# Side-chain replacements in a minibinder against an SDR family oxidoreductase

The target was an NAD(P)-dependent oxidoreductase of the SDR family from Alphaproteobacteria. Its binding site combined a largely nonpolar helical face with several neighboring loops, against which a 79-residue minibinder presented two helices. All structures and binding outcomes described here were computed, not measured.

Target sequence: MAKTIVVVGYGPGVSAAMAEKFGAEGFSVALVGRTEATLAAGVEGLKTRGITADAFPADAGDPASIRSAIVRARAALGLIGVIHWNAYSGRDFGDLLAADPAKLPGLFDVALVGLLSAVQEALADLKAAGDGAVLVTNGAFGEINPMIDAVALALGEVGVPLGNAAKAKLVGLLSARLRSEGVYVGEVTIAGVVRGTGPESPGIPTLEPAAIADAFWRLFKARDEIRARIG

Starting binder: DERDERRKKKIKRYKKILKEYESAIKDQAEYILDLAENGDDDDDDDDELEEALKQLDALIEGYKLIAAFFAQFLFNDDD

Predicted starting complex, target first:
Amino acid sequence: MAKTIVVVGYGPGVSAAMAEKFGAEGFSVALVGRTEATLAAGVEGLKTRGITADAFPADAGDPASIRSAIVRARAALGLIGVIHWNAYSGRDFGDLLAADPAKLPGLFDVALVGLLSAVQEALADLKAAGDGAVLVTNGAFGEINPMIDAVALALGEVGVPLGNAAKAKLVGLLSARLRSEGVYVGEVTIAGVVRGTGPESPGIPTLEPAAIADAFWRLFKARDEIRARIG
Amino acid sequence: DERDERRKKKIKRYKKILKEYESAIKDQAEYILDLAENGDDDDDDDDELEEALKQLDALIEGYKLIAAFFAQFLFNDDD
């Protein structure tokens, strides 16, 4: 029986390329996201390519919702061999000096709570797969670097950097904890321009979503490092 | 609804910021070309050119970071 990849945070770009890459390699594909029309279009595209796929609407920041999606994906498509966590929260926090600190916990609903909930729900499958994996998309705003901090502040973005940093740490902790369970945990941090995502900029190279999916595939197969940075 | 309008405003703001970086990159590249064509042959010109190149690299890195974030924002609903 083919193993299933659960793609959480499905949309055009990186997660679409992941669905296509793993599907082409023989995985059944469960698409998880909030927007039913987006999921339906993704399933149709995968089926046109001969890939077994189905859609499971869910809120990646709601533990009960994401656990239900994992249960339904298992029931419909079989053993879960891979979770691709592409979901993130873009919640506004505002200016650090004026924002309400009581809103800080909500920044981590997707980056920490949802991610961990999905891993816990799928853990038995991931262990039984023999080559089970958790593959996480991250952004460079979470990196410890004063220049990156300055750019994020210039954008007025505080929440995403905090979520990205927290997620990166959780990936490291999950990698260490799951090593004895036979489950791989890997992360790709995207630090460059992804094709189709902004104004055309002469002379600045762009990343193809397929190249990012290929990076995840290499990590999945090699299992020899926790993190890759692209861009 | 209000979420859709807030998202549209963010997209517009991020596009504007990316265009500002693009413009700054072009201006810096022109400055570097001017230094290379019109500079004297002393050591001060070499130091100024090196610093200008370093500044260009910083602008390009900022652009790449913002564009990467913008791609993630465009292709995934927040919350």
């Amino acid at each position: 029986m083919a193993k299933t990849i659960v793609v959480v945070g499905y949309g055009p770009g990186v997660s679409a390329a992941m669905a296509e890459k793993f599907g082409a390699e023989g995985f059944s594909v469960a698409l998880v996201g909030r927007t039913e029309a987006t999921l339906a279009a993704g399933v149709e595209g995968l089926k046109t390519r001969g890939i077994t796929a189905d859609a499971f609407p869910a809120d990646a920041g709601d533990p009960a919702s994401i656990r239900s999606a994992i249960v339904r994906a298992r029931a419909a498509l079989g053993l879960i061999g891979v979770i691709h966590w592409n979901a993130y929260s873009g919640r506004d926090f505002g200016d650090l000096l004026a924002a309400d600190p009581a809103k800080l916990p909500g920044l981590f609903d997707v980056a920490l709570v949802g991610l961990l909930s999905a891993v816990q729900e799928a853990l038995a499958d991931l262990k039984a797969a023999g080559d089970g994996a958790v593959l996480v998309t991250n952004g460079a705003f979470g990196e410890i670097n004063p220049m990156i901090d300055a750019v994020a502040l210039a954008l007025g973005e505080v929440g995403v950097p905090l979520g990205n940093a927290a997620k990166a740490k959780l990936v490291g902790l999950l990698s260490a904890r799951l090593r004895s369970e036979g489950v791989y945990v890997g992360e790709v941090t995207i630090a460059g321009v992804v094709r189709g995502t902004g104004p055309e900029s002469p002379g600045i190279p762009t990343l193809e979503p397929a190249a990012i999916a290929d990076a995840f595939w290499r990590l999945f197969k090699a299992r020899d490092e926790i993190r890759a940075r692209i861009g | 609804d209000e979420r859709d309008e807030r998202r549209k405003k963010k997209i517009k703001r991020y596009k504007k910021i990316l265009k500002e970086y693009e413009s700054a990159i072009k201006d810096q590249a022109e400055y570097i070309l001017d230094l290379a064509e019109n500079g004297d042959d002393d050591d001060d010109d070499d130091d100024e050119l090196e610093e200008a190149l370093k500044q260009l690299d910083a602008l390009i890195e900022g652009y790449k970071l913002i564009a990467a974030f913008f791609a993630q924002f465009l292709f995934n609903d927040d919350d």

Each candidate was built on the running best and compared with it. Replaced residues always belong to the binder, and the residues they touched to the target.

## The second helix and the target's loops

The first candidate changed Ala68 to Met and Asp78 to Arg. Ala68 had rested on Gly192, and the backbone of Asp78 had hydrogen-bonded to Arg34. Per the model, the pair probably boosted affinity greatly, and both replacements were carried forward. Met68 extended to Phe141 and Ala191, while Arg78 formed a salt bridge with Asp59, despite lying near the target's positive Arg34 and Arg91. Added nonpolar burial or the charge pair could have been responsible.

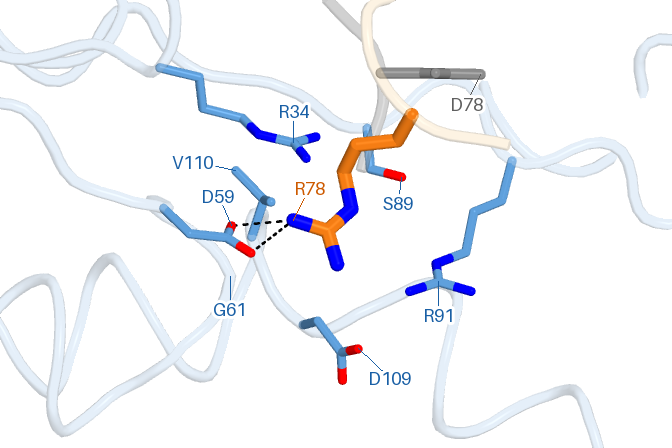
Asp78 to Arg near the target's Arg34, Asp59 and Arg91, with the old side chain gray, the new one orange and target residues blue. The close-ups each come from a single predicted structure, whose polar contacts are dashed; the description keeps to bonds found in a majority of the models.

Next came Ile66 to Met and Phe75 to Leu, at residues that had touched Leu155 and the Pro12/Thr197 pair, respectively. The computed verdict was neutral for binding, and neither was kept. Met66 added Val151 while Leu75 lost Pro12, so small effects may have cancelled.

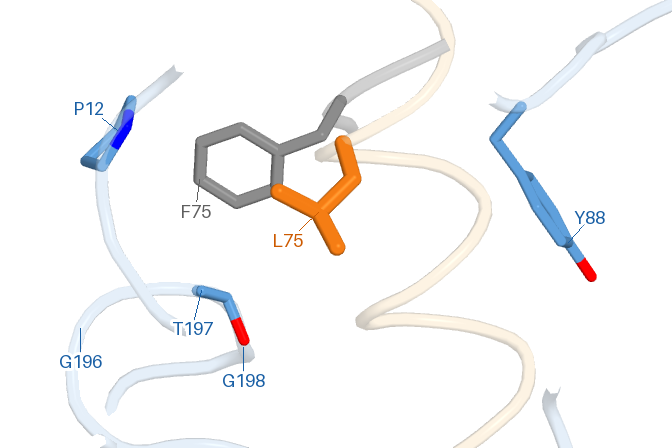
Phe75 to Leu beside the target's Pro12, Tyr88 and Thr197.

Lys10 to Asn was paired with Phe69 to Tyr. The lysine had formed salt bridges with Asp92 and Glu157; the phenylalanine had lain among Phe141, Val151, Ala152, Leu155, Glu157 and Pro161. This sequence was predicted to bind far more loosely and was dropped. It could not be placed reliably, leaving the lost charge and a hydroxyl in nonpolar surroundings as possible causes.

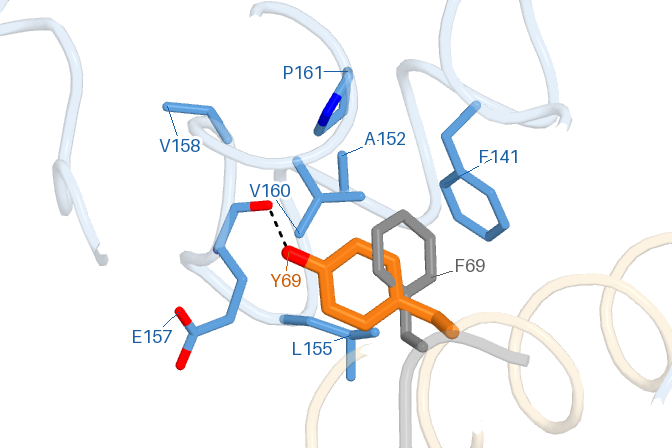
Phe69 to Tyr among the target's Phe141, Leu155, Glu157 and Pro161.

Phe75 to Gln, made alone, removed the ring that had touched Pro12 and Thr197. Relative to the running best, it strengthened the predicted association and was retained. Gln75 kept the Thr197 contact and hydrogen-bonded to the Pro12 backbone, suggesting that these loops suited a polar amide.

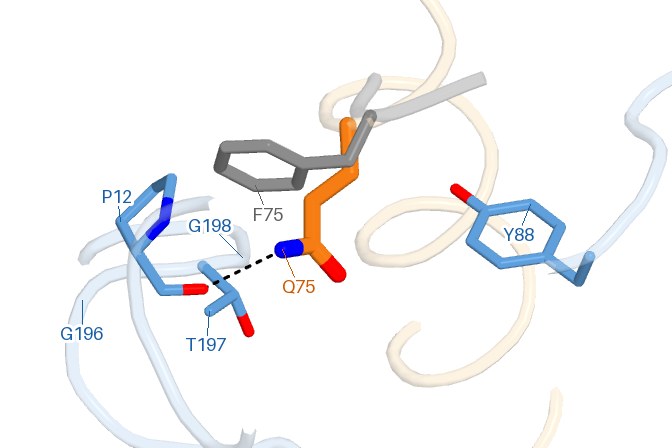
Phe75 to Gln between the target's Pro12 and Thr197.

## The target's helical face

The following candidate combined Phe69 to Met, in the largely nonpolar cluster, with Asp79 to Gln, at a terminal residue that had only grazed Gly90, Arg91 and Asp92. With these replacements, the binder's modelled grip was worse, and both were discarded. Met69 reached Val160 but lost Val151 and Pro161, while Gln79 remained peripheral. A flexible chain may have filled the site less well than a ring.

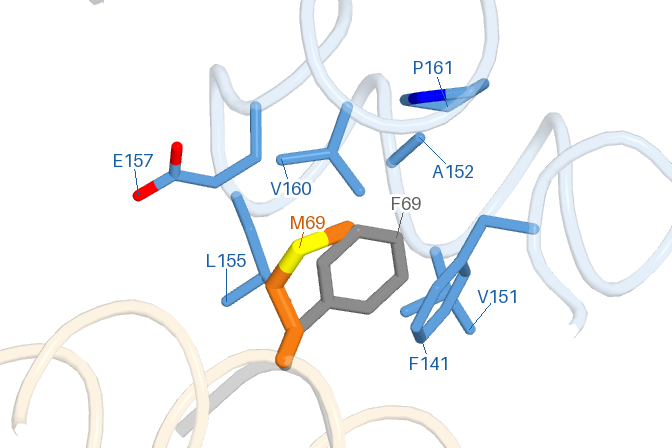
Phe69 to Met among the target's Phe141, Val151, Val160 and Pro161.

Phe69 to Met was then joined by Ala71 to Ser, whose alanine had lightly brushed Val193 and the Thr197–Pro199 stretch. Per the model, the pair probably lowered affinity, and it was not adopted. Ser71 hydrogen-bonded to Thr197 and the Val194 backbone, but Met69 touched only Phe141, Ala152 and Glu157. The new bonds apparently did not offset the thinner packing.

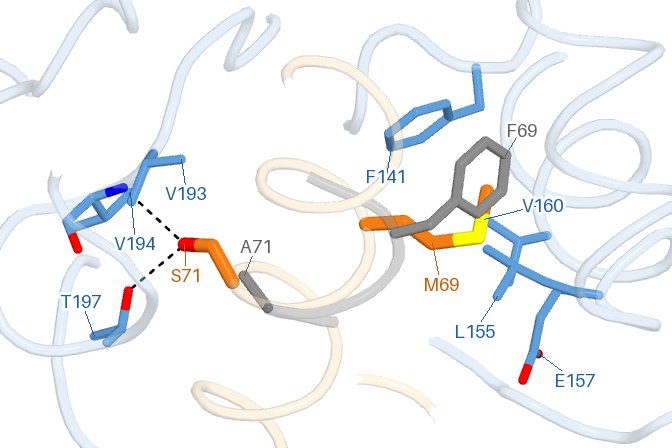
Phe69 to Met and Ala71 to Ser, with the target's Phe141, Glu157, Val194 and Thr197.

Leu65 to Ala came with Asn76 to Phe. Leu65 had covered Met147, Ile148 and Val151, whereas Asn76 had scarcely met Tyr88 and Gly90. The combination was computed to be strongly destabilizing for binding and was rejected. No dependable arrangement emerged; alanine may have left a nonpolar gap, or phenylalanine may have crowded the target's loop.

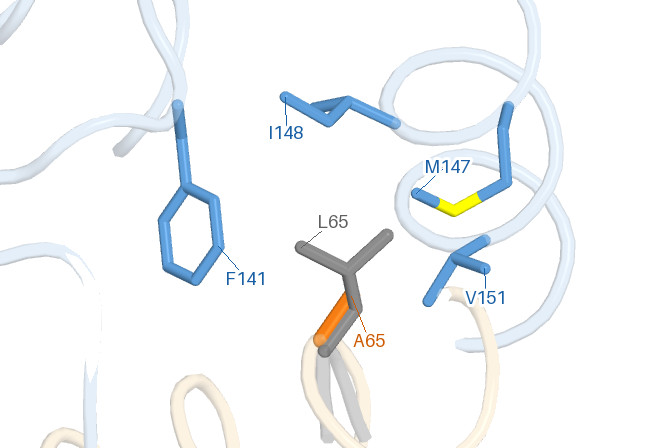
Leu65 to Ala facing the target's Met147, Ile148 and Val151.

Ala58 to Asp and Gly62 to Ile enlarged two residues that had hardly reached Met147 or, for the glycine, Val151. The sequence containing them was predicted to bind more tightly and became the running best. Both new side chains met Met147, and Ile62 also covered Val151. Isoleucine plausibly filled empty space over this nonpolar patch, although neither replacement was tested alone.

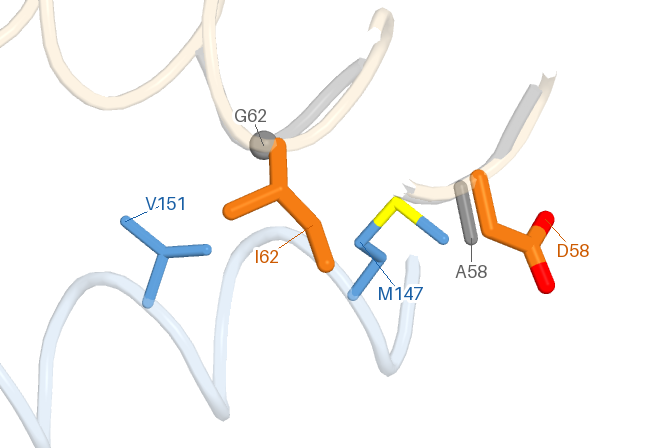
Gly62 to Ile and Ala58 to Asp against the target's Met147 and Val151.

## The loop around the target's Pro199 and the central cluster

Ala67 to Leu and Gln75 to Asn altered residues resting on Ile204 and Thr197, respectively. They left the predicted association essentially unaltered, and the running best stood. Leu67 added Val193 and Pro199, and Asn75 hydrogen-bonded to Tyr88 and the Thr197 backbone. However, the binder's Leu18 lost Pro199 and its Leu74 lost Gly198, so contacts may simply have been traded.

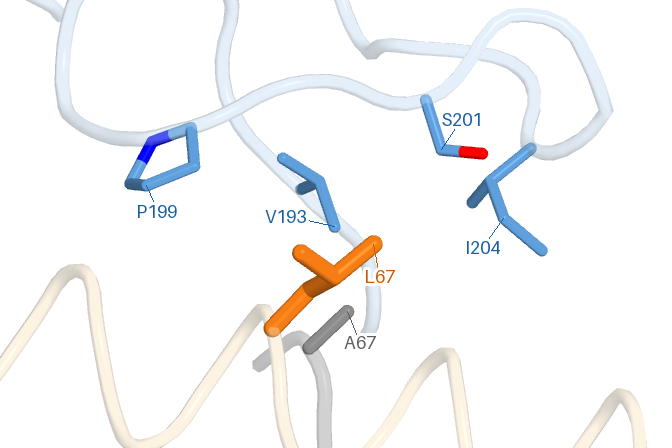
Ala67 to Leu near the target's Val193, Pro199 and Ile204.

Another candidate changed Lys10 to Arg, at the salt bridges to Asp92 and Glu157, and Phe69 to Met, in the central cluster. This binder was expected to grip the target worse and was set aside. Arg10 preserved both bridges while Met69 again lost Val151 and Pro161, making the missing ring the likelier cause.

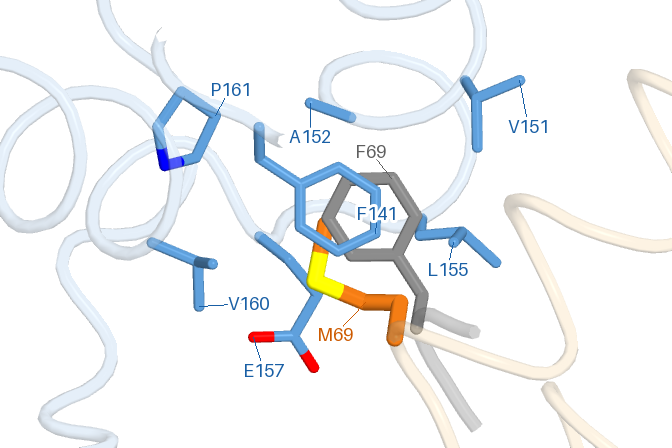
Phe69 to Met with the target's Phe141, Val151, Leu155 and Pro161.

Phe69 to Gln, on its own, put an amide where the ring had lain between Phe141 and Leu155. Per the model, it probably lowered affinity sharply, and phenylalanine stayed. Gln69 touched only Phe141 and Val160. This single replacement gave the clearest evidence that the site favored a large nonpolar group.

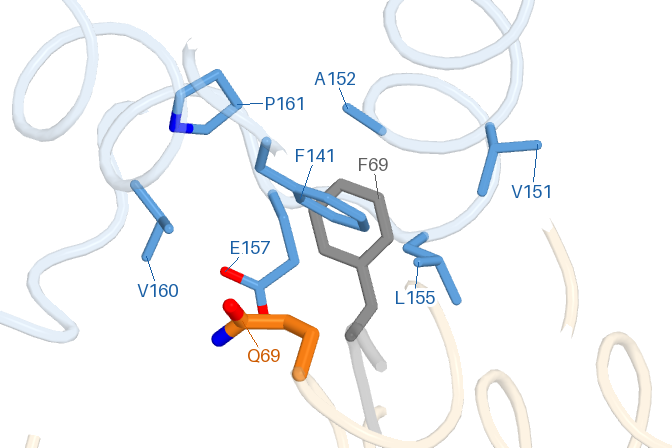
Phe69 to Gln with the target's Phe141, Leu155 and Val160.

Leu18 to Tyr and Leu74 to Arg replaced leucines lying on Pro199 and Gly198, respectively. The computed verdict was destabilizing for binding, and neither was carried forward. Tyr18 still met Pro199, but Arg74 only skimmed the loop, which offered no acidic partner along that stretch. Lost packing at position 74 may have contributed.

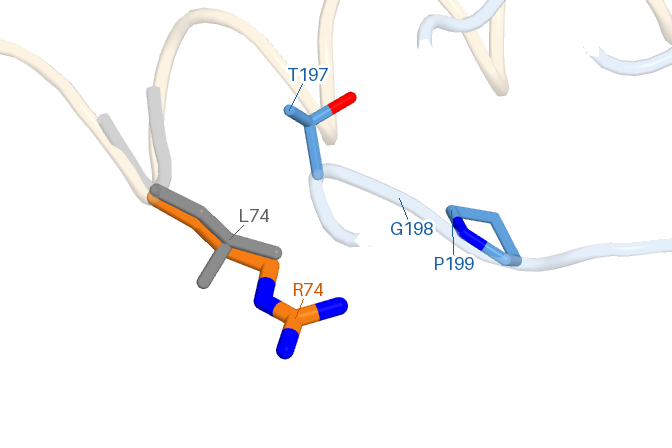
Leu74 to Arg beside the target's Thr197, Gly198 and Pro199.

## The rim and center of the interface

Phe73 to Leu and Asp79 to Gln involved residues in marginal contact, the former with Glu157 and the latter now with Arg34 and Thr35. The sequence was predicted to bind about as tightly as before and was not kept. Leu73 made no consistent contact, while the Gln79 backbone hydrogen-bonded to Thr35. Both positions seemed to contribute little.

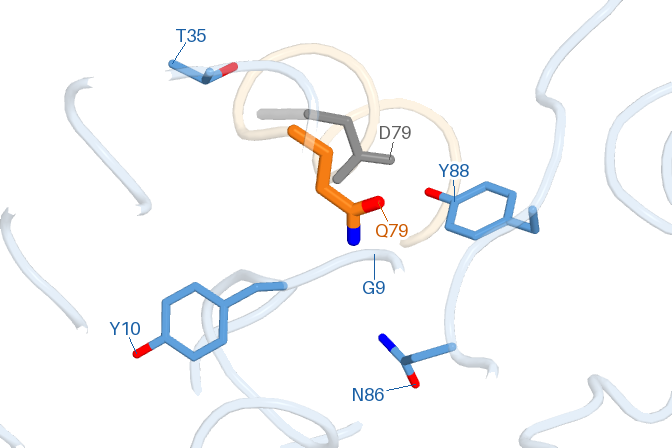
Asp79 to Gln near the target's Thr35 and Tyr88.

Leu18 to Tyr, over Pro199, was next combined with Phe69 to Met in the central cluster. Relative to the running best, they weakened the predicted association and were dropped. Tyr18 additionally reached Ile204, but Met69 once more lacked Val151 and Pro161. Although methionine was never tested alone, the same loss with different partners implicated it.

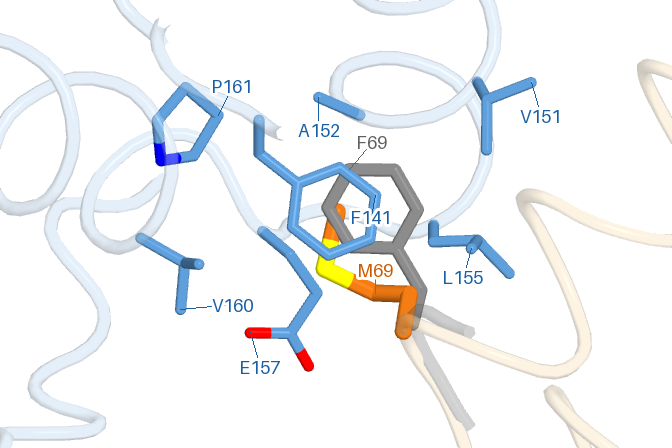
Phe69 to Met surrounded by the target's Val151, Ala152, Val160 and Pro161.

Ile66 to Phe accompanied Arg78 to Gln. By this stage Ile66 only brushed Val151 and Leu155, and Arg78 had no persistent partner. With this pair, the binder's modelled grip was far worse, and the running best was unchanged. Phe66 pressed against Val151 and Leu155, and Gln78 grazed Arg34. These contacts did not explain so large a loss.

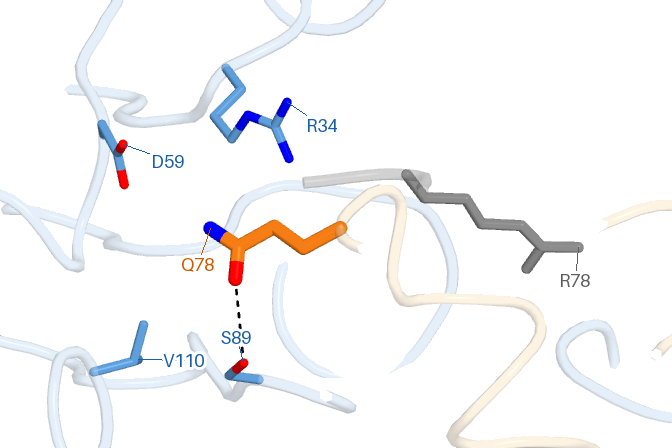
Arg78 to Gln near the target's Arg34 and Asp59, with the old binder laid onto the new pose.

Phe69 to Gln, in the central cluster, was paired with Phe70 to Leu, whose ring had lain on Pro199. Per the model, affinity probably fell steeply, and both were rejected. Leu70 retained Pro199, while Gln69 lost Val151, Ala152, Leu155 and Pro161. Glutamine alone had been similarly costly, so the effect of Leu70 remained unresolved.

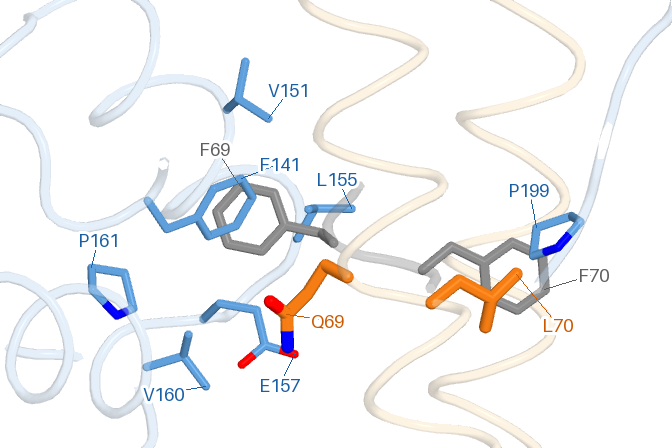
Phe69 to Gln and Phe70 to Leu, with the target's Phe141, Leu155 and Pro199.

## What the target wants from a binder

The best design overall carried Ala58 to Asp, Gly62 to Ile, Ala68 to Met, Asp78 to Arg and Phe75 to Gln. It was predicted to bind far better than the starting design, with a confidently modelled interface.

Final binder: DERDERRKKKIKRYKKILKEYESAIKDQAEYILDLAENGDDDDDDDDELEEALKQLDDLIEIYKLIAMFFAQFLQNDRD

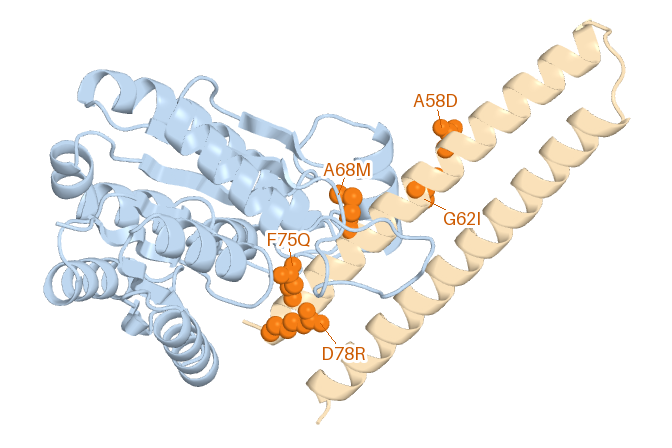
The final complex, with the target pale blue, the binder pale orange and the side chains that differ from the start as orange spheres.

The predictions favored a nonpolar core on the binder's second helix: phenylalanine at 69 between the target's Phe141 and Leu155, Ile62 and Leu65 over its Met147 and Val151, and Met68 reaching its Phe141 and Ala191. Around this core, they favored an amide at 75 near the target's Thr197, and were consistent with a positive residue at 10 facing its Asp92 and Glu157 and leucine at 74 on its Gly198. Binder positions 73 and 79 appeared tolerant, while the role of Arg78 remained uncertain.

The predictions argued most firmly against giving up Phe69. They also disfavored, though only within paired replacements, alanine at 65, arginine at 74, phenylalanine at 66 or 76, and losing the positive charge at 10 or 78.